The target is Protein Mpv17 from Synchytrium.

Target sequence: MARFMKQYDLILNKYPILVQSLTTGGFFALGDVVAQHLVEHQSKHDFGRTARMTFYGSVIAGPAVAVWYRYLFARTSHIQSAIQATLTRVAADQLLFAPPFIAVFFTGTGILEQRSFEEIKSKLKFGYKDALLANWQTWPAFQAFNFYVVPPLYRSMAVSVVSTGWNSYLSWKNNSSLNKAVLANA

Starting binder: DDDFDKEFRKYLYSEGQQFFNFIFYIIYIFLKKYYGEDNPELIEEFLEDYEEINEFFEEAISR

In silico complex, binder last:
């Protein structure tokens, strides 16, 4: 255990984007597993789907999030008030990052699913607005719940659950929108 | 290093902590369900490992 934690510490400090990429890939994999079994109630696990979500999470989402937060923290480090810094970062995250990130999610996964331009366009048509609205509804509600209800000791776990649930929603929404797009272009 | 590098590293450790917390919770439920009554020492050892990892992340975040 001590050797693993020492190596994790060294690798995170030397290759921070790599660590974030692998962590994000893990969350996307968990989200997809939850989506397949708890949301969609599939009897057989689609390993190809999980692999695509993990690859997207590790190769595209993780680096994008790491670069964004490094930029965001650099541009907001001058803010002395912890409250103002937090509010600024949340606003930028939800208004500047989330809209293009969700579009990249549906497009990137569509490319990994080897879909035509028209199928990807239809997938966005069926899923993008719903996913973006769900994002804007979910995170303000969760932050209020976490701040007022969850004791400080458990807030990290609460974020873990919500993040996994969100990634599960995204995986389900992607698959649902893909199925609709395939039918519409058949 | 300046303030934004410190906050970025704190963020990265927090993300790692969240991921490992969820993995440990899943494993804990599985161990408790299938081995808990027959192997209380296994559960105790697992919880000690969890506490060690969580202390690492808390220390790393507080740097």
């Amino acid at each position: 255990m001590a050797r693993f934690m020492k190596q994790y510490d060294l690798i995170l400090n030397k290759y921070p984007i790599l660590v974030q990429s692998l962590t994000t890939g893990g969350f996307f994999a968990l989200g997809d597993v939850v989506a397949q079994h708890l949301v969609e109630h599939q009897s057989k696990h689609d390993f190809g789907r999980t692999a695509r979500m993990t690859f997207y999470g590790s190769v595209i989402a993780g680096p994008a999030v790491a670069v964004w937060y490094r930029y965001l923290f650099a541009r907001t480090s001058h803010i002395q008030s912890a409250i103002q810094a937090t509010l600024t970062r949340v606003a930028a995250d939800q208004l500047l990052f989330a809209p293009p990130f969700i579009a990249v999610f549906f497009t990137g996964t569509g490319i990994l699913e080897q879909r035509s331009f028209e199928e990807i366009k239809s997938k966005l048509k069926f899923g993008y607005k719903d996913a973006l609205l769900a994002n804007w509804q979910t995170w303000p509600a969760f932050q209020a719940f976490n701040f007022y209800v969850v004791p400080p000791l458990y807030r990290s776990m609460a974020v873990s659950v919500v993040s996994t649930g969100w990634n599960s929603y995204l995986s389900w929404k992607n698959n649902s929108s893909l199925n609709k797009a395939v039918l519409a272009n058949a | 290093d300046d303030d934004f590098d410190k906050e970025f590293r704190k963020y990265l450790y927090s993300e790692g902590q969240q991921f490992f917390n969820f993995i440990f919770y899943i494993i804990y439920i599985f161990l408790k369900k299938y081995y808990g009554e027959d192997n209380p020492e296994l559960i105790e050892e697992f919880l000690e490992d969890y506490e060690e990892i969580n202390e690492f992340f808390e220390e790393a975040i507080s740097r």

All structures and outcomes here are computed predictions, and none has been checked by experiment.

The first step replaces the binder's F with I at position 8 and R with Y at 63. F8 rests against target A66, Y69, R70 and F73, and R63 forms a salt bridge with target D9. Is the predicted binder better, worse or equivalent?

Prediction: Much worse, so the starting design remains the parent. No reliable complex emerges. Losing both a broad aromatic contact and a charge pair may be responsible.

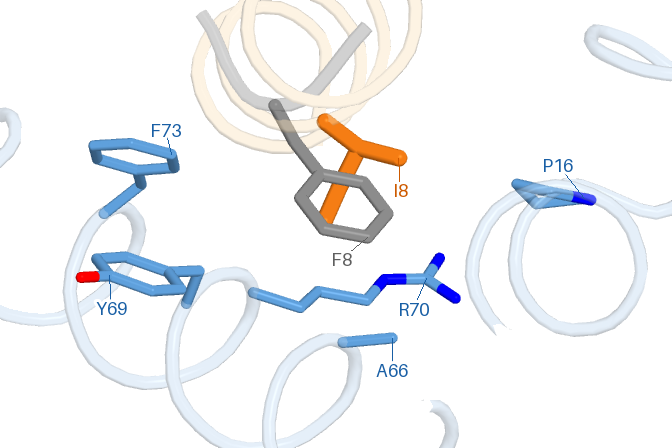
I replacing F at binder position 8 near target A66, Y69, R70 and F73, with the old side chain gray, the new one orange and target residues blue. Dashes in these pictures mark polar contacts in a single prediction; the text follows the consensus of the predictions, so the two can differ.

Take Q to P at position 17, F to N at 19 and E to Y at 52. Q17 grazes target S156, F19 covers target T23, G26, F27 and L30, and E52 meets target M1 and M5. What happens to predicted affinity?

Prediction: It falls sharply, and the parent stays. The binder's placement becomes uncertain. Proline may distort the first helix, and asparagine probably suits F19's largely nonpolar patch poorly.

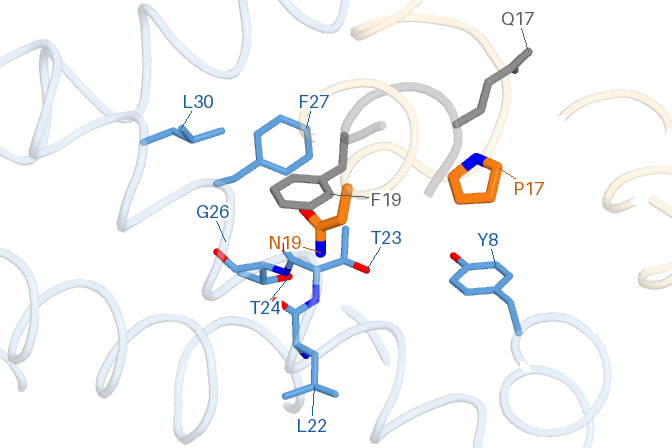
The replacements at binder positions 17 and 19, with target T23, G26, F27 and L30.

Next come E to N at position 15 and I to L at 53. E15 lightly brushes target Q20, T23 and F27, while I53 contacts target M1 and M5. Does this hurt predicted binding?

Prediction: No, it helps, and both replacements enter the parent. N15 hydrogen-bonds to target Q20, L53 keeps target M5, and binder F24 gains target M1. A short neutral amide may fit here better than a carboxylate, though the two effects cannot be separated.

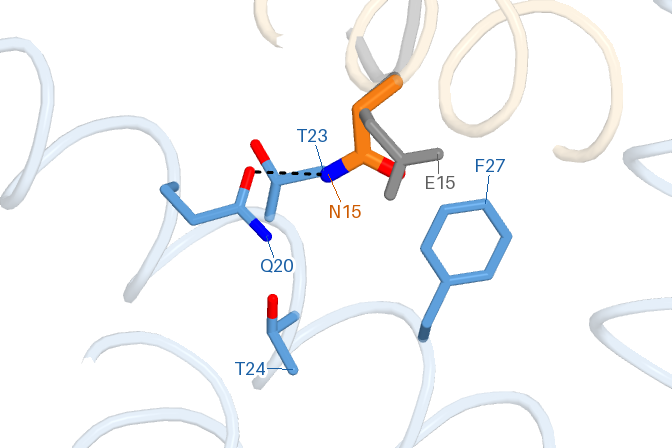
N replacing E at binder position 15, with target Q20, T23 and F27.

Evaluate Y to M at position 13, F to Y at 20 and N to S at 21. Y13 hydrogen-bonds to target D9 and N13 and touches target L12. F20 lies against target F4 and Y8, and N21 hydrogen-bonds to target S156 beside M157. Is the modelled binder better, worse or equivalent?

Prediction: Far worse, leaving the parent unchanged. There is no dependable binding geometry. Methionine lacks tyrosine's hydroxyl and serine has less reach than asparagine, so lost hydrogen bonds are a plausible cause.

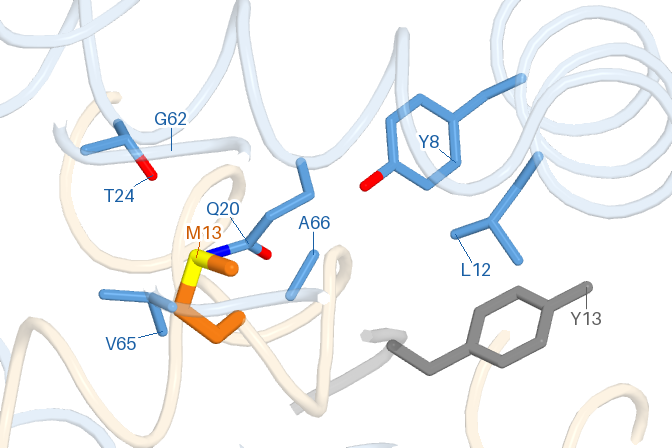
M replacing Y at binder position 13, with target Y8, L12 and Q20.

Consider D to E at position 5 and Y to F at 11. D5 forms a salt bridge with target R70, and Y11 leans on target Y69 and F73. What does this do to predicted affinity?

Prediction: It drops steeply, and the parent stays. The complex is no longer convincingly modelled. The contacts do not explain this, since the charge and the ring are both preserved.

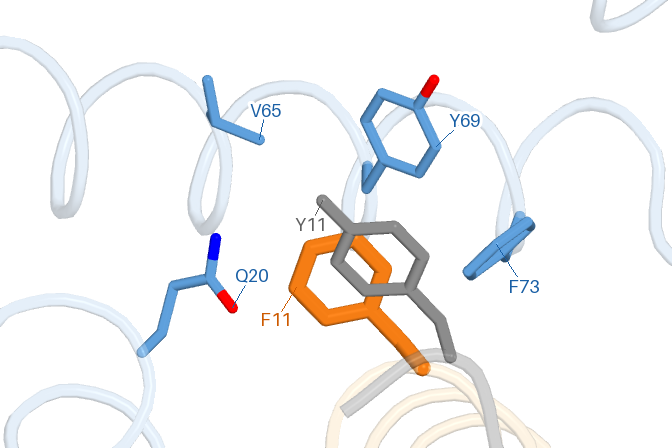
F replacing Y at binder position 11, with target Q20, V65, Y69 and F73.

This step makes F to S at position 4 and A to K at 60. Binder F4 touches target F73 and A74, while A60 has no consistent partner. Does predicted binding suffer?

Prediction: No, it improves, and both replacements are kept. S4 still meets target F73 and A74, suggesting that the ring is dispensable. K60 takes over the salt bridge to target D9 from binder R63. Lysine may be better placed for it, but neither replacement is tried alone.

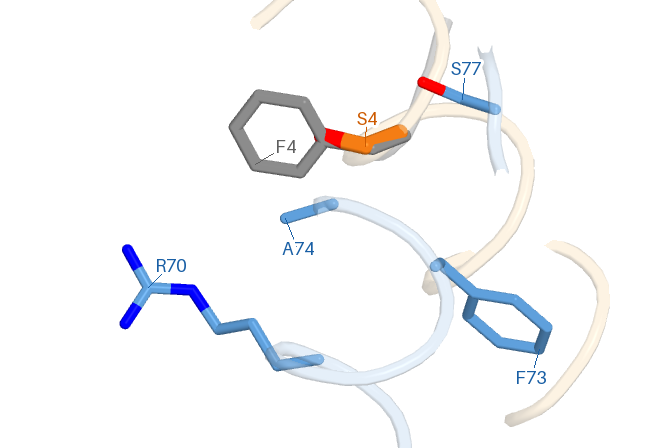
S replacing F at binder position 4, with target F73 and A74.

Evaluate F to Q at position 8, Y to I at 11 and F to M at 20. F8 contacts target A66, Y69, R70 and F73. Y11 shares Y69 and F73 and now hydrogen-bonds to target Q20, while F20 meets target F4 and Y8. Is the predicted binder better, worse or equivalent?

Prediction: Much worse, so the parent stands. The binder finds no credible position. Each replacement removes a ring from an aromatic part of the target, probably costing close packing.

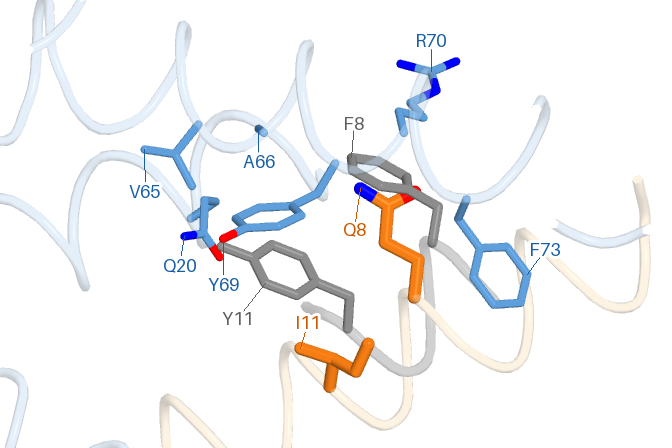
The replacements at binder positions 8 and 11, with target A66, Y69, R70 and F73.

Now take L to Y at position 12 and Y to H at 13. Binder L12 nestles against target L12, P16 and Q20, and Y13 hydrogen-bonds to target D9 and N13. How does predicted affinity respond?

Prediction: It falls greatly, and neither replacement is kept. The docking is unresolved. Tyrosine may crowd leucine's space, while the shorter histidine may miss Y13's partners.

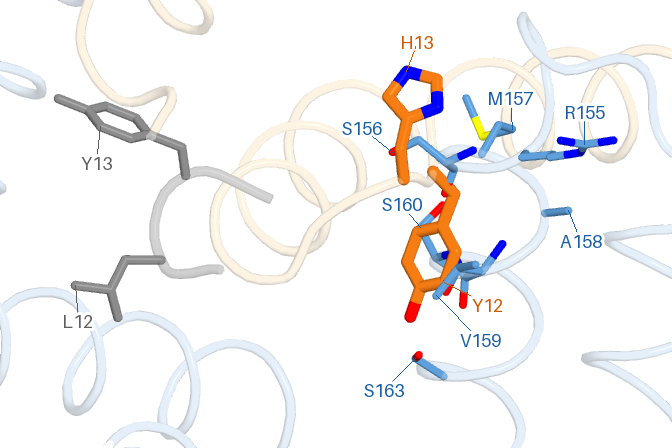
The replacements at binder positions 12 and 13, with target S156, M157, V159 and S160.

The replacements here are R to F at position 9 and F to E at 19. R9 only skims target L12 and N13, while F19 covers target T23, G26, F27 and L30. Do they hurt predicted binding?

Prediction: Yes, badly, and the parent stays. No trustworthy arrangement appears. Burying a charge on this nonpolar patch is probably costly, consistent with the earlier step that placed asparagine there, although position 9 may contribute.

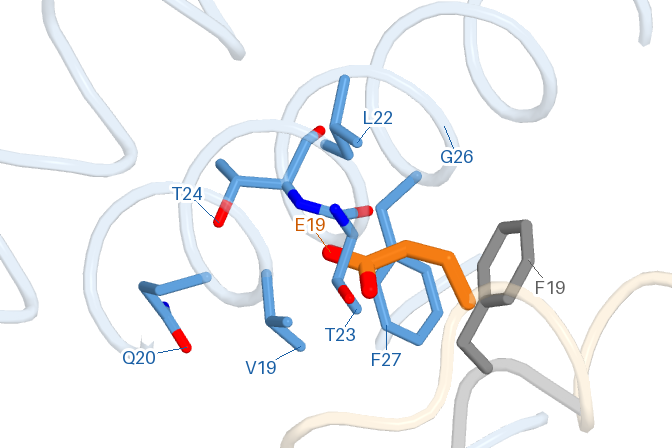
E replacing F at binder position 19, with target T23, G26 and F27.

Evaluate F to I at position 8, F to Y at 22 and D to W at 49. F8 spans target A66, Y69, R70 and F73, F22 meets target L30 and T164, and D49 touches target M1. Is the modelled binder better, worse or equivalent?

Prediction: Worse, so the parent is retained. I8 reaches only target R70 and F73, Y22 adds target F27 and S160, and W49 keeps target M1. Binder N15 loses its hydrogen bond to target Q20, and binder Q18 and E52 also lose contacts. Thinner coverage at position 8 may outweigh the additions.

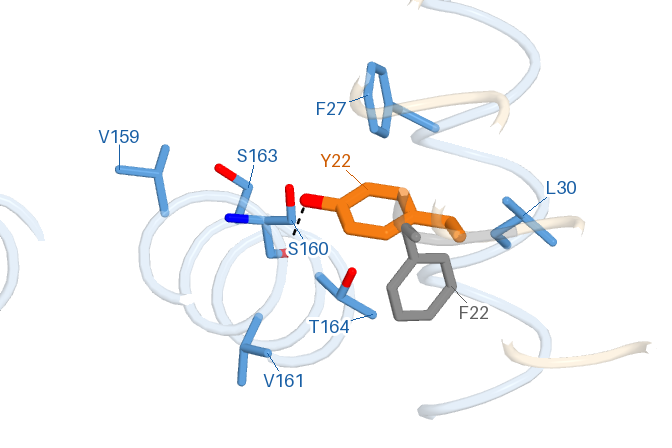
Y replacing F at binder position 22, with target F27, L30, S160 and T164.

Consider D to W at position 1 and F to Y at 8. D1 just grazes target S77, while F8 occupies the patch around target Y69 and F73. What does this do to predicted affinity?

Prediction: It stays about the same, and the parent is unchanged. W1 touches target P16 and hydrogen-bonds to target N13. Y8 keeps the ring's contacts and hydrogen-bonds to target Q20, while binder N15 loses its bond to that residue. Binder D5 gains a salt bridge to target R70, but binder E7 loses one to target R89. Gains and losses may cancel.

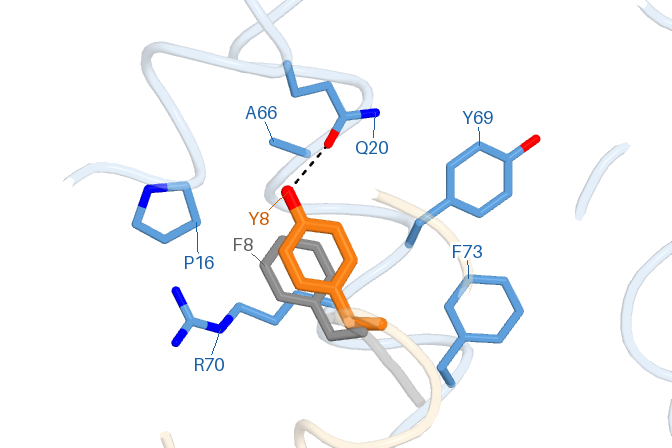
Y replacing F at binder position 8, with target Q20, A66, Y69, R70 and F73.

Take Y to K at position 13 and Y to E at 25. Y13 touches target L12 and hydrogen-bonds to target D9 and N13, while Y25 brushes target M157. Is predicted binding harmed?

Prediction: Yes, severely, so the parent stays. The binding mode becomes uncertain. Lysine could in principle pair with target D9, but tyrosine's ring and hydroxyl together seem hard to replace. Position 25 could also matter.

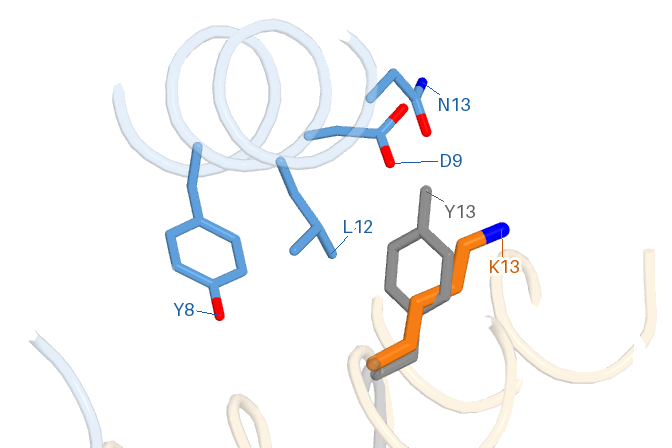
K replacing Y at binder position 13, with target Y8, D9, L12 and N13.

Evaluate Y to T at position 11, G to N at 16 and F to S at 57. Y11 contacts target Y69 and F73 and hydrogen-bonds to target Q20. G16 sits near target Y8 and T23, and F57 rests on that same Y8. Is the predicted binder better, worse or equivalent?

Prediction: Far worse, and the parent remains. The chains settle into no reliable complex. Small polar residues probably leave gaps where the rings were, and asparagine may crowd glycine's place.

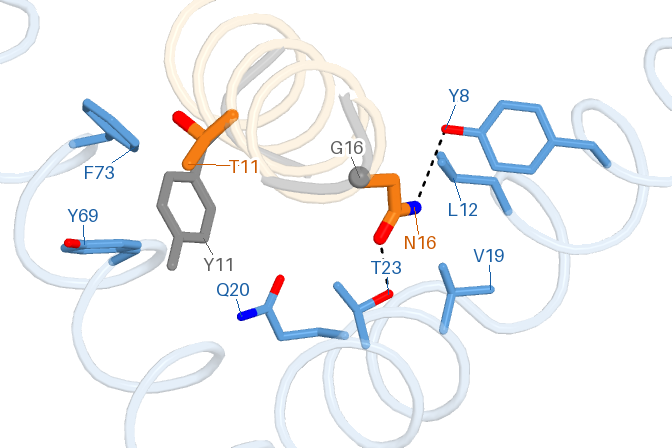
The replacements at binder positions 11 and 16, with target Y8, T23, Y69 and F73.

This step combines D to E at position 5, Y to F at 11 and F to L at 22. D5 now only grazes target R70, Y11 contacts target Q20, Y69 and F73, and F22 meets target L30 and T164. What happens to predicted affinity?

Prediction: It rises, and all three enter the parent. E5 forms a salt bridge with target R70, perhaps through its longer reach. F11 gives up the hydrogen bond but adds target V65, L22 keeps its neighbors, and binder F8 loses target Y69. The first two replacements fared badly earlier, so their effect seems to depend on L22, the intervening S4 and K60, or both.

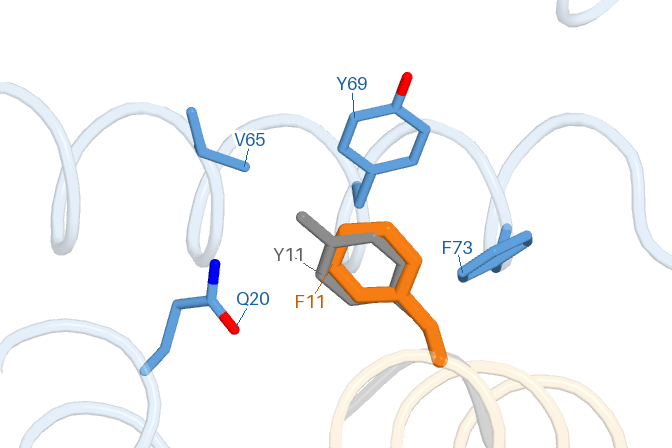
F replacing Y at binder position 11, with target V65, Y69 and F73.

Consider L to A at position 22, E to K at 51 and N to S at 54. L22 touches target L30 and T164, while the other two have no lasting target contact. Does this hurt predicted binding?

Prediction: No, it helps, and all three are kept. A22 only skims the target, and K51 and S54 remain without partners. Binder Q18 gains target F27, and binder N21 gains target M157 and a hydrogen bond to S160. Binder F24 and E52 lose contact near the target's N-terminus. Less bulk may let the first helix settle closer, though alanine's effect is not isolated.

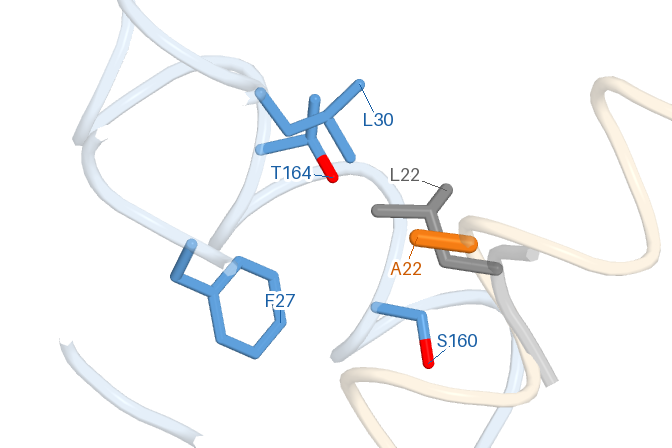
A replacing L at binder position 22, with target F27, L30, S160 and T164.

This last parent is the best design overall, predicted to bind far better than the start and with a confidently modelled interface.

Final binder: DDDSEKEFRKFLYSNGQQFFNAIFYIIYIFLKKYYGEDNPELIEEFLEDYKELSEFFEEKISR

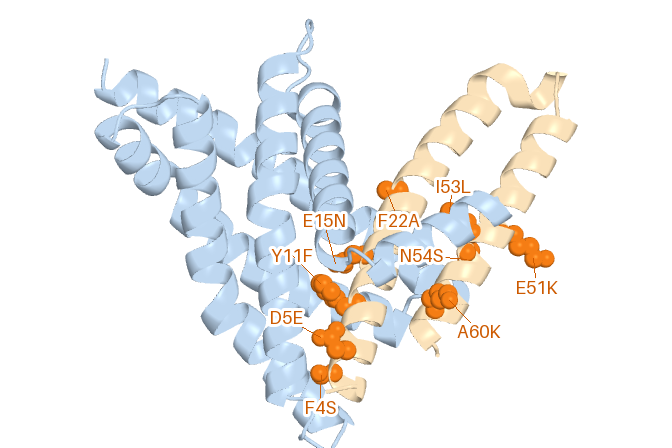
The final complex, with the target pale blue, the binder pale orange and side chains that differ from the start as orange spheres.

Against this target, the predictions favor aromatic rings at binder positions 8 and 11 around target F73, at 19 against target F27, and at 20, 56 and 57 around target Y8. Leucine suits position 12 beside target P16 and position 53 beside target M5.

The favored polar contacts join binder Y13 to target D9 and N13, binder N15 to target Q20, and binder N21 to target S156 and S160. Acidic binder residues 5 and 7 pair with target R70 and R89, and binder K60 pairs with target D9. Small side chains suffice at positions 4 and 22.

The predictions argue against removing rings at 8 or 11, putting polar groups at 19, replacing Y13, or introducing proline into the first helix. Because every step combines replacements, these preferences remain inferences.